# Antibody variants against a Bacteroidota 3-hydroxyacyl-ACP dehydratase

Target, 3-hydroxyacyl-ACP dehydratase (residues unprefixed): MKKLFTIESVTATEPGNFRATARLNTTHEVFQGHFPEVPILPGVCSLYLIRICTETILGKKLQYVAVGTCKFSSVVEPLREETLLMNAKTEVQEETNEIKVSAELQYGTHPVLKMQALMKEVGI

Starting Fv (heavy chain H: and light chain L:, each numbered sequentially): VH: EVQLQQSGPELVKPGASVKMSCKASGYTSTDSYTHWNKQSHGKSLEWIGYILLNSTYNGYNHKFKGKATLTVDKSSSTAYMDVRTLTSEDSAVYYCGRSNFRNNTYWGQGTTLTVSS VL: DVLMTQTPLSLPVSLGDQASISCRSSQTEDEFVDNDYLEWYLQKPGQSPKLLIYKVSNRESGVPDRFSGSGSGTDFTLKISRVEAEDLGVYYCFQNLYGRQTFGGGTKLEIK

A model of the two together, with the target as the first chain:
């Protein structure tokens, strides 16, 4: 069975900034449990995708330390085949070496999510 | 067409340091990953690390932290690798590679390092 | 960390034979993301490695169609349908996971 996301690209746009695109598997089993009558992408899956794309651009394995703000503009309806588009900014926090991430996610032309979070490198 | 020109072979004594270069030509890139790989005689390639031309992002294989240092000179499109505290185990061919997003699509010709007492 | 295991280590063939090379990654599959960056390289004596296959099954420009890649998850295969003399050398699988690059141990394709 295919995974929930297929990352198609992760591209640095400016120092510290990146854009990513992903395809959503609209038949993934997560949509059977969330929610059968109105399938929507769980917010935790969006956070997972943001982490993986950030890991990809930075070349580091990361974990969330904290999620500051997370504002949902609309839901992702999986019955429509659209591209997930991510625009993100990363900043290394000099005191802690934690990475501040500000990310925006769209599904097709629809804004889905804006968030700010802190991540740290796993195992060092 | 992108070409990577690496510095020439080095013969050095144990305990010394060496600095190798990898110059890109035929391509002007905003962001391009330069990866470095070590190939000991008769063995597979071992990834050392990467650095972006802008030097904002870099990453190292843990085995090479403190051993290798990667730098870039954006104005000359040249990446550098400094290998310190040389031992005979550092004798190898060292390759630079340049790719869009984490792939080694273009390779330099290799720099042969021989560490001999 | 990630270990890429190639089999066989040496593959003696006659010209015109089919050859098959296997690569297994020790990395478990990601639960939600399909981001397989499995590549195959050929290195001839005295030369740098040359990209043959990227993203599991896509041939690099100029690579003959007798080369094909397949697989998913942790198990991948490179096939050569009719081996020619120019195909001899050492084949490496390669994976980029979490920004870390790992090469397999190599498979030497040589005349029987």
């Amino acid at each position: 069975m295919k995974k929930l996301f297929t990352i198609e690209s992760v591209t640095a746009t400016e120092p510290g900034n990146f854009r990513a695109t992903a395809r959503l598997n609209t038949t993934h089993e997560v949509f059977q449990g969330h929610f059968p009558e109105v399938p929507i992408l769980p917010g935790v899956c969006s956070l997972y995708l943001i982490r993986i794309c950030t890991e990809t651009i930075l070349g580091k394995k990361l974990q969330y330390v904290a999620v500051g703000t997370c504002k949902f503009s609309s839901v992702v309806e999986p019955l429509r085949e659209e591209t997930l588009l991510m625009n993100a900014k990363t900043e290394v926090q000099e005191e802690t070496n934690e990475i501040k991430v500000s990310a925006e996610l769209q599904y097709g032309t629809h804004p889905v999510l804006k968030m700010q979070a802190l991540m740290k490198e796993v195992g060092i | 067409e992108v070409q990577l020109q690496q510095s020439g072979p080095e013969l050095v004594k144990p305990g010394a340091s060496v600095k190798m270069s990898c110059k890109a030509s035929g391509y002007t890139s905003t962001d391009s990953y330069t990866h470095w790989n070590k190939q000991s005689h008769g063995k597979s390639l071992e990834w050392i690390g990467y650095i972006l031309l802008n030097s904002t992002y870099n990453g190292y294989n843990h085995k090479f932290k403190g051993k290798a240092t990667l730098t870039v000179d954006k104005s000359s499109s040249t990446a550098y690798m400094d290998v310190r505290t040389l031992t005979s185990e550092d004798s190898a061919v060292y390759y630079c590679g340049r790719s869009n997003f984490r792939n080694n699509t273009y390779w330099g010709q290799g720099t042969t390092l021989t560490v001999s007492s | 960390d990630v270990l890429m295991t190639q089999t066989p280590l040496s593959l003696p063939v006659s010209l015109g034979d089919q050859a098959s090379i296997s690569c297994r990654s020790s990395q478990t599959e990601d639960e939600f993301v399909d981001n397989d960056y499995l590549e195959w390289y050929l290195q001839k004596p005295g030369q740098s490695p040359k990209l043959l296959i990227y993203k599991v099954s896509n041939r690099e420009s100029g690579v003959p169609d007798r080369f094909s890649g397949s697989g998913s998850g942790t198990d991948f295969t490179l096939k050569i349908s009719r081996v020619e003399a120019e195909d001899l050398g050492v084949y490496y699988c390669f994976q980029n996971l979490y920004g870390r690059q790992t090469f397999g141990g190599g498979t030497k394709l040589e005349i029987k």

All structures and binding changes described here were predicted computationally, not observed.

## CDR-L1 and the heavy-chain loops

The first variant changed L to P at position H:53, which had no stable contact, and F to L at position L:32, which paired with the L4 and F5 backbone and lay against L4 and Y48. When these changes entered the starting design, predicted binding improved greatly, making this variant the reference. H:P53 stayed out of contact and H:F101 left V10, while L:L32 preserved its predecessor's contacts. The pose shifted, bringing H:D31 to T11, H:Y50 to G59 and H:T56 to P15. This repositioning may explain the gain.

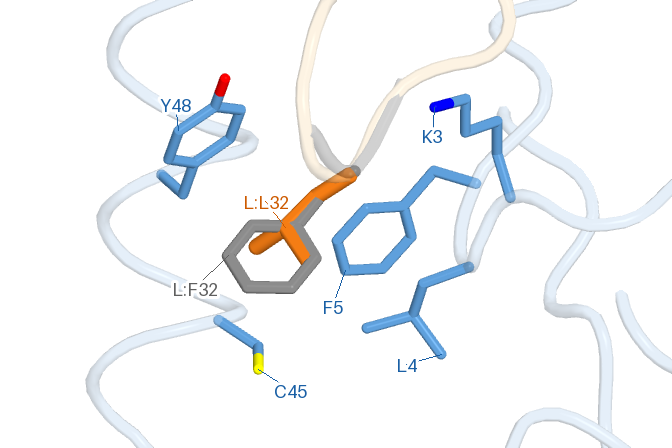
F to L at position L:32 near L4, F5 and Y48, with the old side chain gray, the new orange and target residues blue. These views use one predicted model apiece and draw its polar contacts as dashes; only those that persist from model to model count as bonds in the text.

The next changes were Y to I at position H:33, T to Q at H:56, F to W at H:101 and V to G at L:33. H:Y33 had grazed V10, T56 and I57; H:T56 touched P15; H:F101 covered I7–S9 and T56; and L:V33 nestled among F5, I7, Y48 and I52. Binding was expected to be much weaker than the reference's. No reliable pose emerged; lost hydrophobic packing at L:33 was one possible cause.

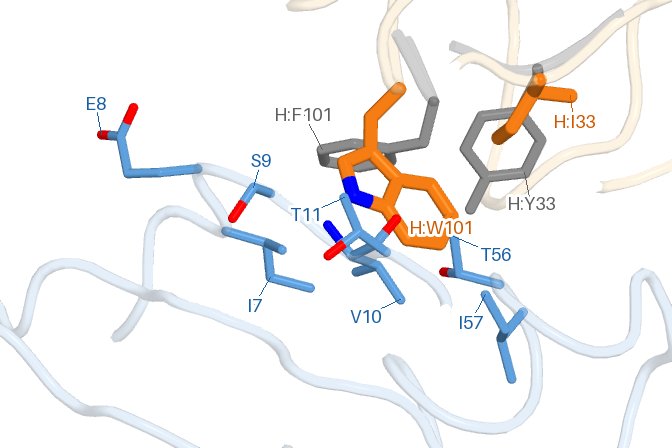
F to W at H:101 and Y to I at H:33, overlaid on the reference pose near I7, V10 and T56.

## CDR-L3 and its heavy-chain partners

N to S at position H:54, which hydrogen-bonded to the E14 backbone, accompanied Y to A at position L:98, which touched I52. After these changes, the antibody was predicted to bind far more loosely. Its placement became uncertain, perhaps because the shorter side chains could not reach their partners.

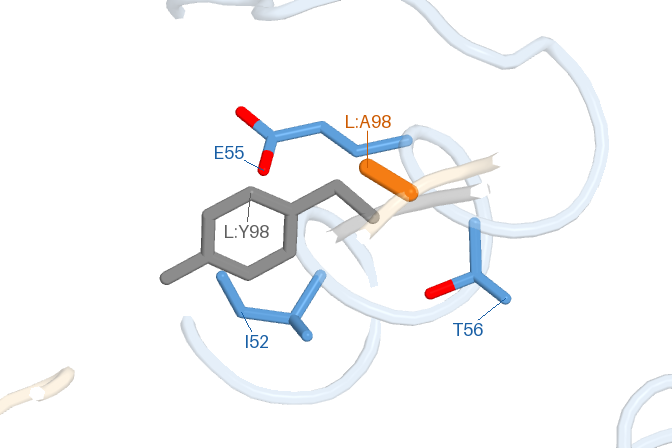
Y to A at L:98, with I52, E55 and T56.

Y to W at position H:33, at the fringe of V10, T56 and I57, was paired with Y to R at position L:98, beside I52. When both were introduced, modelled binding improved, and the variant became the reference. H:W33 packed against all three neighbours and hydrogen-bonded to the V10 backbone, while L:R98 formed a salt bridge with E55. H:L52 also reached T11, and H:F101 regained V10. The larger ring, the complementary charge or both may have helped.

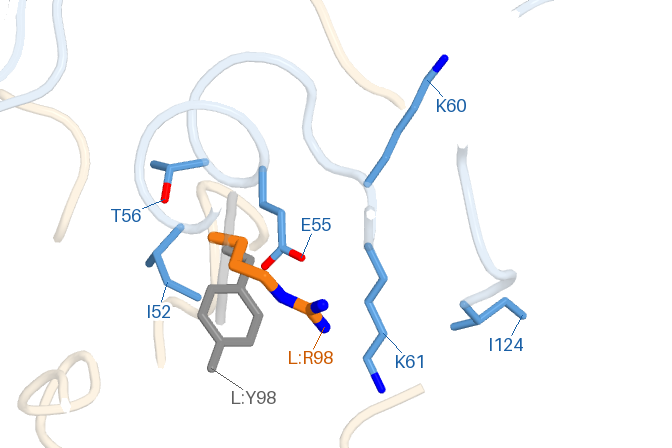
Y to R at L:98, with I52, E55 and T56.

Another variant changed D to T at position H:31, L to Y at L:32, R to F at L:98 and G to E at L:99. The original residues respectively touched T11; L4, F5, C45 and Y48; E55; and, faintly, T56. Expected binding was much weaker than the reference's, without a dependable pose. Removing a positive charge and adding a negative one near E55 plausibly contributed.

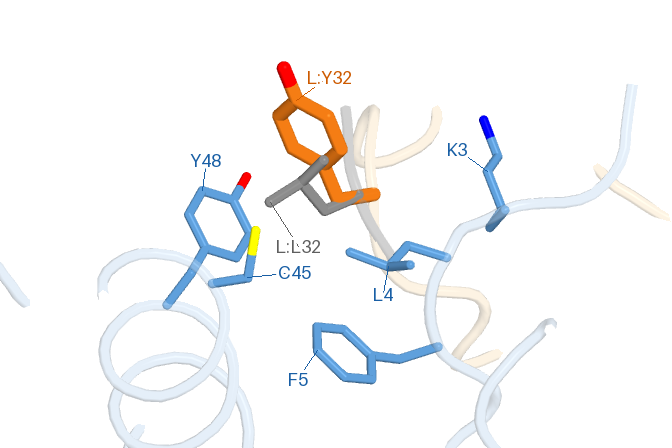
L to Y at L:32, with L4, F5, C45 and Y48.

## CDR-H2, CDR-L1 and the periphery

Y to V at position H:50, which hydrogen-bonded to the I57 and G59 backbone, came with E to S at position L:29, the salt-bridge partner of K3. Afterwards, the antibody was predicted to bind far more loosely and could not be placed reliably. The loss may reflect valine's lack of a hydroxyl and serine's lack of charge.

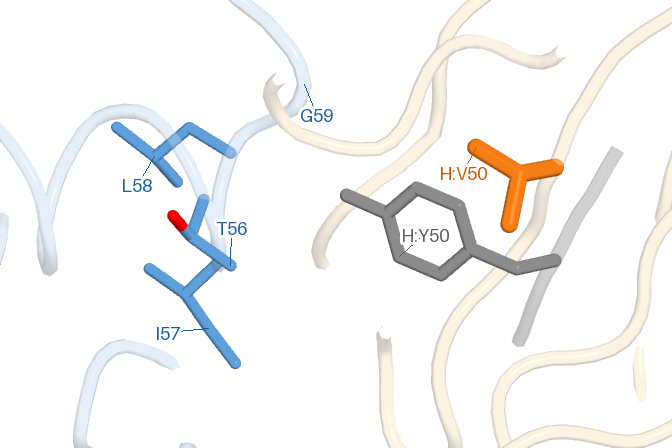
Y to V at H:50, with I57, L58 and G59.

Next came T to V at position H:34, S to G at H:55, S to G at H:99 and N to D at L:35. Only H:S55 had even brushed the target, at A12. When these were introduced, predicted binding improved, and all were carried into the reference. None made a stable contact; elsewhere, H:F101 gained packing with E8 and L:D34 lost a hydrogen bond to K3. The contacts did not clearly explain the improvement.

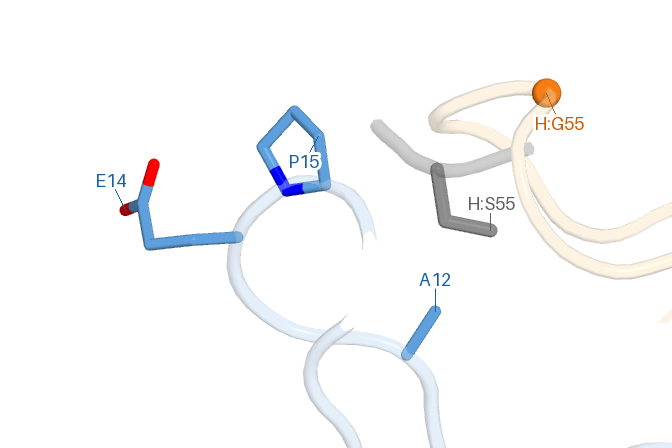
S to G at H:55, with A12, E14 and P15.

D to E at position L:34, which touched K3 and T6 and paired with the F5 backbone, was combined with G to N at position L:99, near T56. This variant was expected to bind more weakly than the reference. L:E34 added a hydrogen bond to the K3 backbone, and L:N99 remained marginal. However, H:L52 lost T11 and H:N54 lost its bond to T13, which may have outweighed the addition.

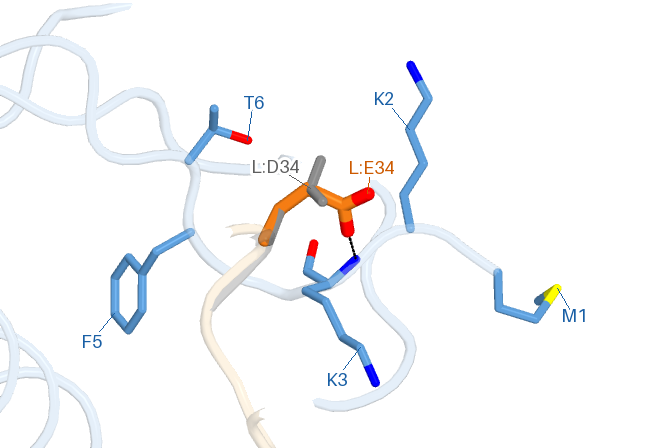
D to E at L:34, with K3, F5 and T6.

## The CDR-H2 tyrosines and surrounding loops

The following variant changed D to E at position H:31, Y to D at H:50, Y to N at H:57 and G to S at L:99. H:D31 had touched T11, H:Y50 bonded to the I57–G59 backbone, and L:G99 skimmed T56. H:Y57 lay against G16–F18, I57 and L58, hydrogen-bonding to T90 and the G16 and N17 backbone. After these changes, computed binding was far looser, with no trustworthy pose. Small polar residues probably could not replace the tyrosines' reach and packing.

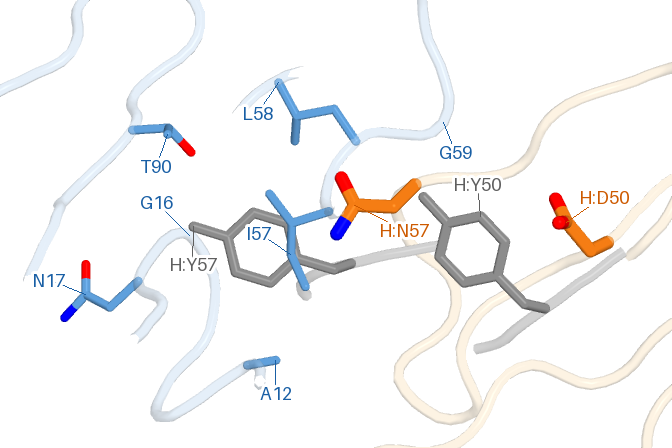
Y to N at H:57 and Y to D at H:50, with G16, N17, I57–G59 and T90.

D to S at position H:31, beside T11, accompanied Y to S at position H:57, whose ring lay between G16–F18 and I57–L58. When both entered the reference, predicted binding declined sharply. H:S31 still touched T11, but H:S57 made only a hydrogen bond to the I57 backbone, and other heavy-chain contacts with V10, T11 and T13 disappeared. Losing the tyrosine seemed the likelier cause.

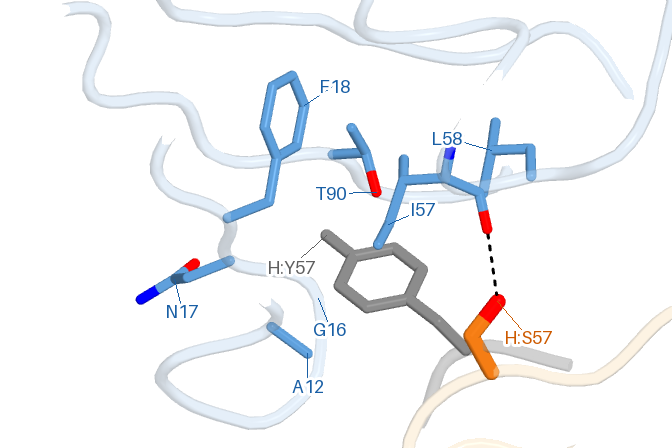
Y to S at H:57, with G16–F18, I57, L58 and T90.

Y to L at position H:50 was tried with D to N at L:30, R to E at L:98 and G to P at L:99. The old residues respectively engaged I57–G59; K3 and Y48; I52 and E55; and, marginally, T56. Binding was expected to be much weaker than the reference's, and the pose was unresolved. Possible causes included lost hydrogen bonds at H:50 and repulsion between L:E98 and E55.

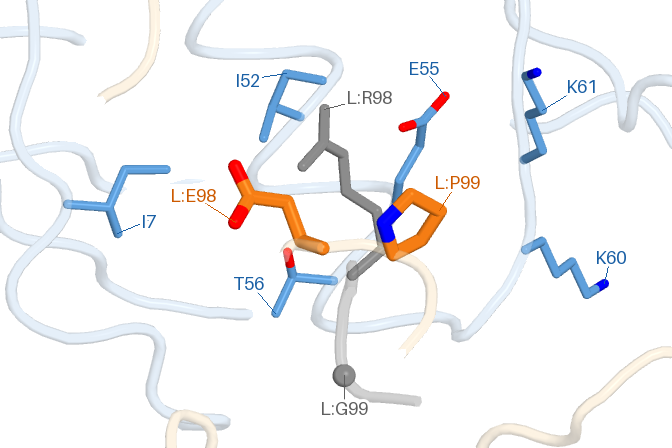
R to E at L:98 and G to P at L:99, with I52, E55 and T56.

D to L at position H:31, next to T11, was paired with D to N at position L:34, which contacted K3, F5 and T6. After both changes, the antibody was predicted to bind more loosely. H:L31 moved to A12, E14 and P15, while L:N34 kept its contacts and added a hydrogen bond to T6. These contacts offered no clear explanation, although negative charge near K3 was lost.

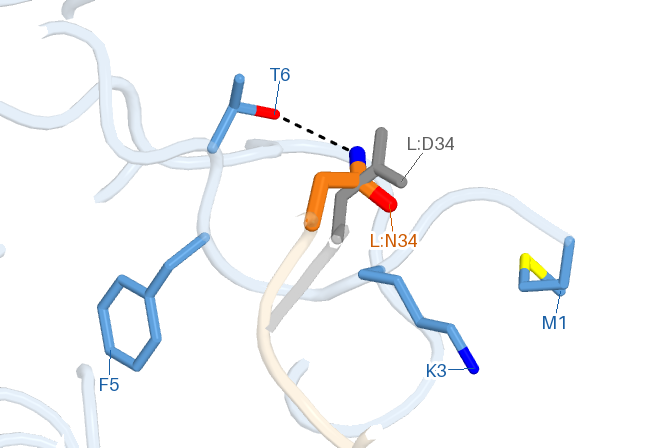
D to N at L:34, with K3, F5 and T6.

Y to T at position H:50, the partner of the I57–G59 backbone, came with N to Y at position H:58, which only brushed L58. When these were introduced, modelled binding declined steeply, leaving no credible pose. Threonine was probably too short to reproduce the tyrosine's hydrogen bonds, though added bulk at H:58 could also have interfered.

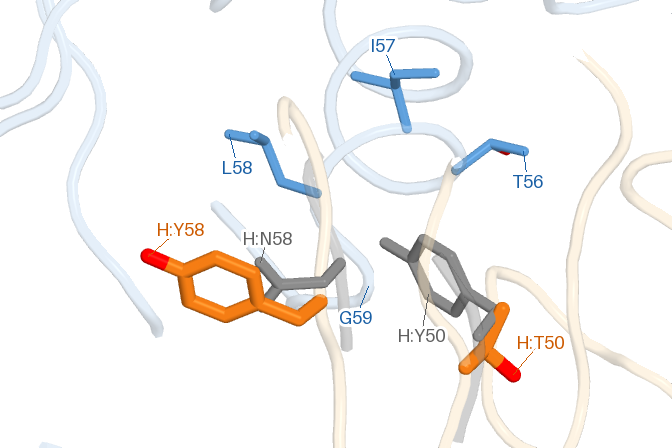
Y to T at H:50 and N to Y at H:58, with T56–G59.

L to N at position H:52, which lay against T11, A12 and I57, joined Y to F at position H:57, which hydrogen-bonded to G16, N17 and T90. Expected binding was far weaker than the reference's. H:N52 retained only A12, H:F57 kept the ring packing without the hydrogen bonds, and H:Y50 lost some contact with L58 and G59. Both the hydroxyl and the leucine's packing may have mattered.

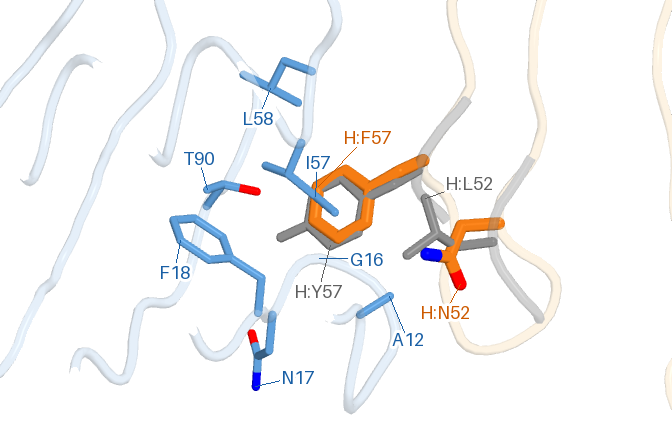
Y to F at H:57 and L to N at H:52, with A12, G16, N17, I57 and T90.

N to I at position H:54, bonded to the T13 backbone, accompanied D to Y at position L:30, bonded to K3 and Y48. After these changes, the antibody was predicted to bind about as before, and the reference was retained. H:I54 lay along A12–P15, L:Y30 exchanged Y48 for I52 and E55, and the L:E29 salt bridge moved from K3 to K61. Gains and losses apparently balanced.

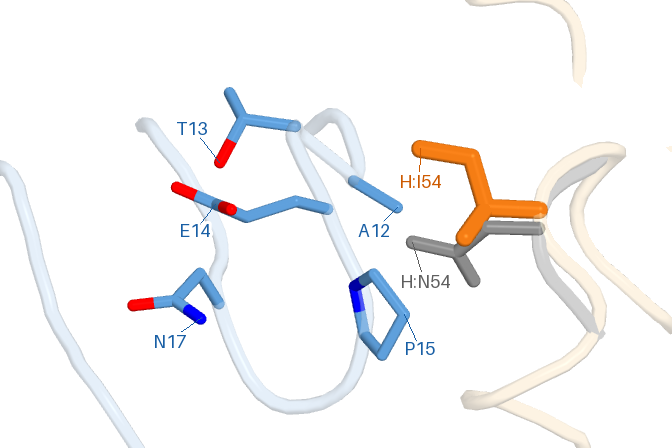
N to I at H:54, with A12–P15.

## The complete interface

The best design was predicted to bind far better than the start. It carried the new residues H:W33, H:V34, H:P53, H:G55, H:G99, L:L32, L:D35 and L:R98.

Final sequence: VH: EVQLQQSGPELVKPGASVKMSCKASGYTSTDSWVHWNKQSHGKSLEWIGYILPNGTYNGYNHKFKGKATLTVDKSSSTAYMDVRTLTSEDSAVYYCGRGNFRNNTYWGQGTTLTVSS VL: DVLMTQTPLSLPVSLGDQASISCRSSQTEDELVDDDYLEWYLQKPGQSPKLLIYKVSNRESGVPDRFSGSGSGTDFTLKISRVEAEDLGVYYCFQNLRGRQTFGGGTKLEIK

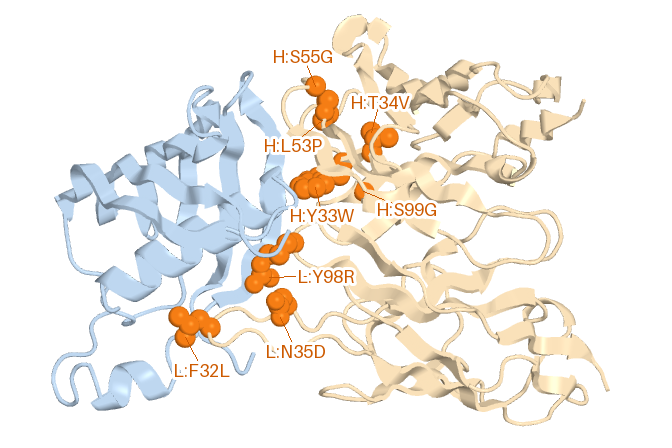
The final complex, with the target pale blue, the antibody pale orange and side chains differing from the start as orange spheres.

Because changes came in groups, preferences at single positions remained inferences. In the heavy chain, the predictions favored aromatics that both pack and hydrogen-bond: tryptophan at H:33 against V10, tyrosine at H:50 along I57–G59, and tyrosine at H:57 reaching G16, N17 and T90. Hydrophobic H:L52 and H:F101 supported them. In the light chain, they favored backbone pairing with L4 and F5, aliphatic residues at L:32 and L:33 near Y48, acidic L:E29 and L:D34 near K3, and arginine at L:98 opposite E55.

The predictions tolerated a joint replacement of H:54 and L:30. They argued against shrinking either tyrosine or removing its hydroxyl, stripping the side chain from L:33, or placing negative charge near E55.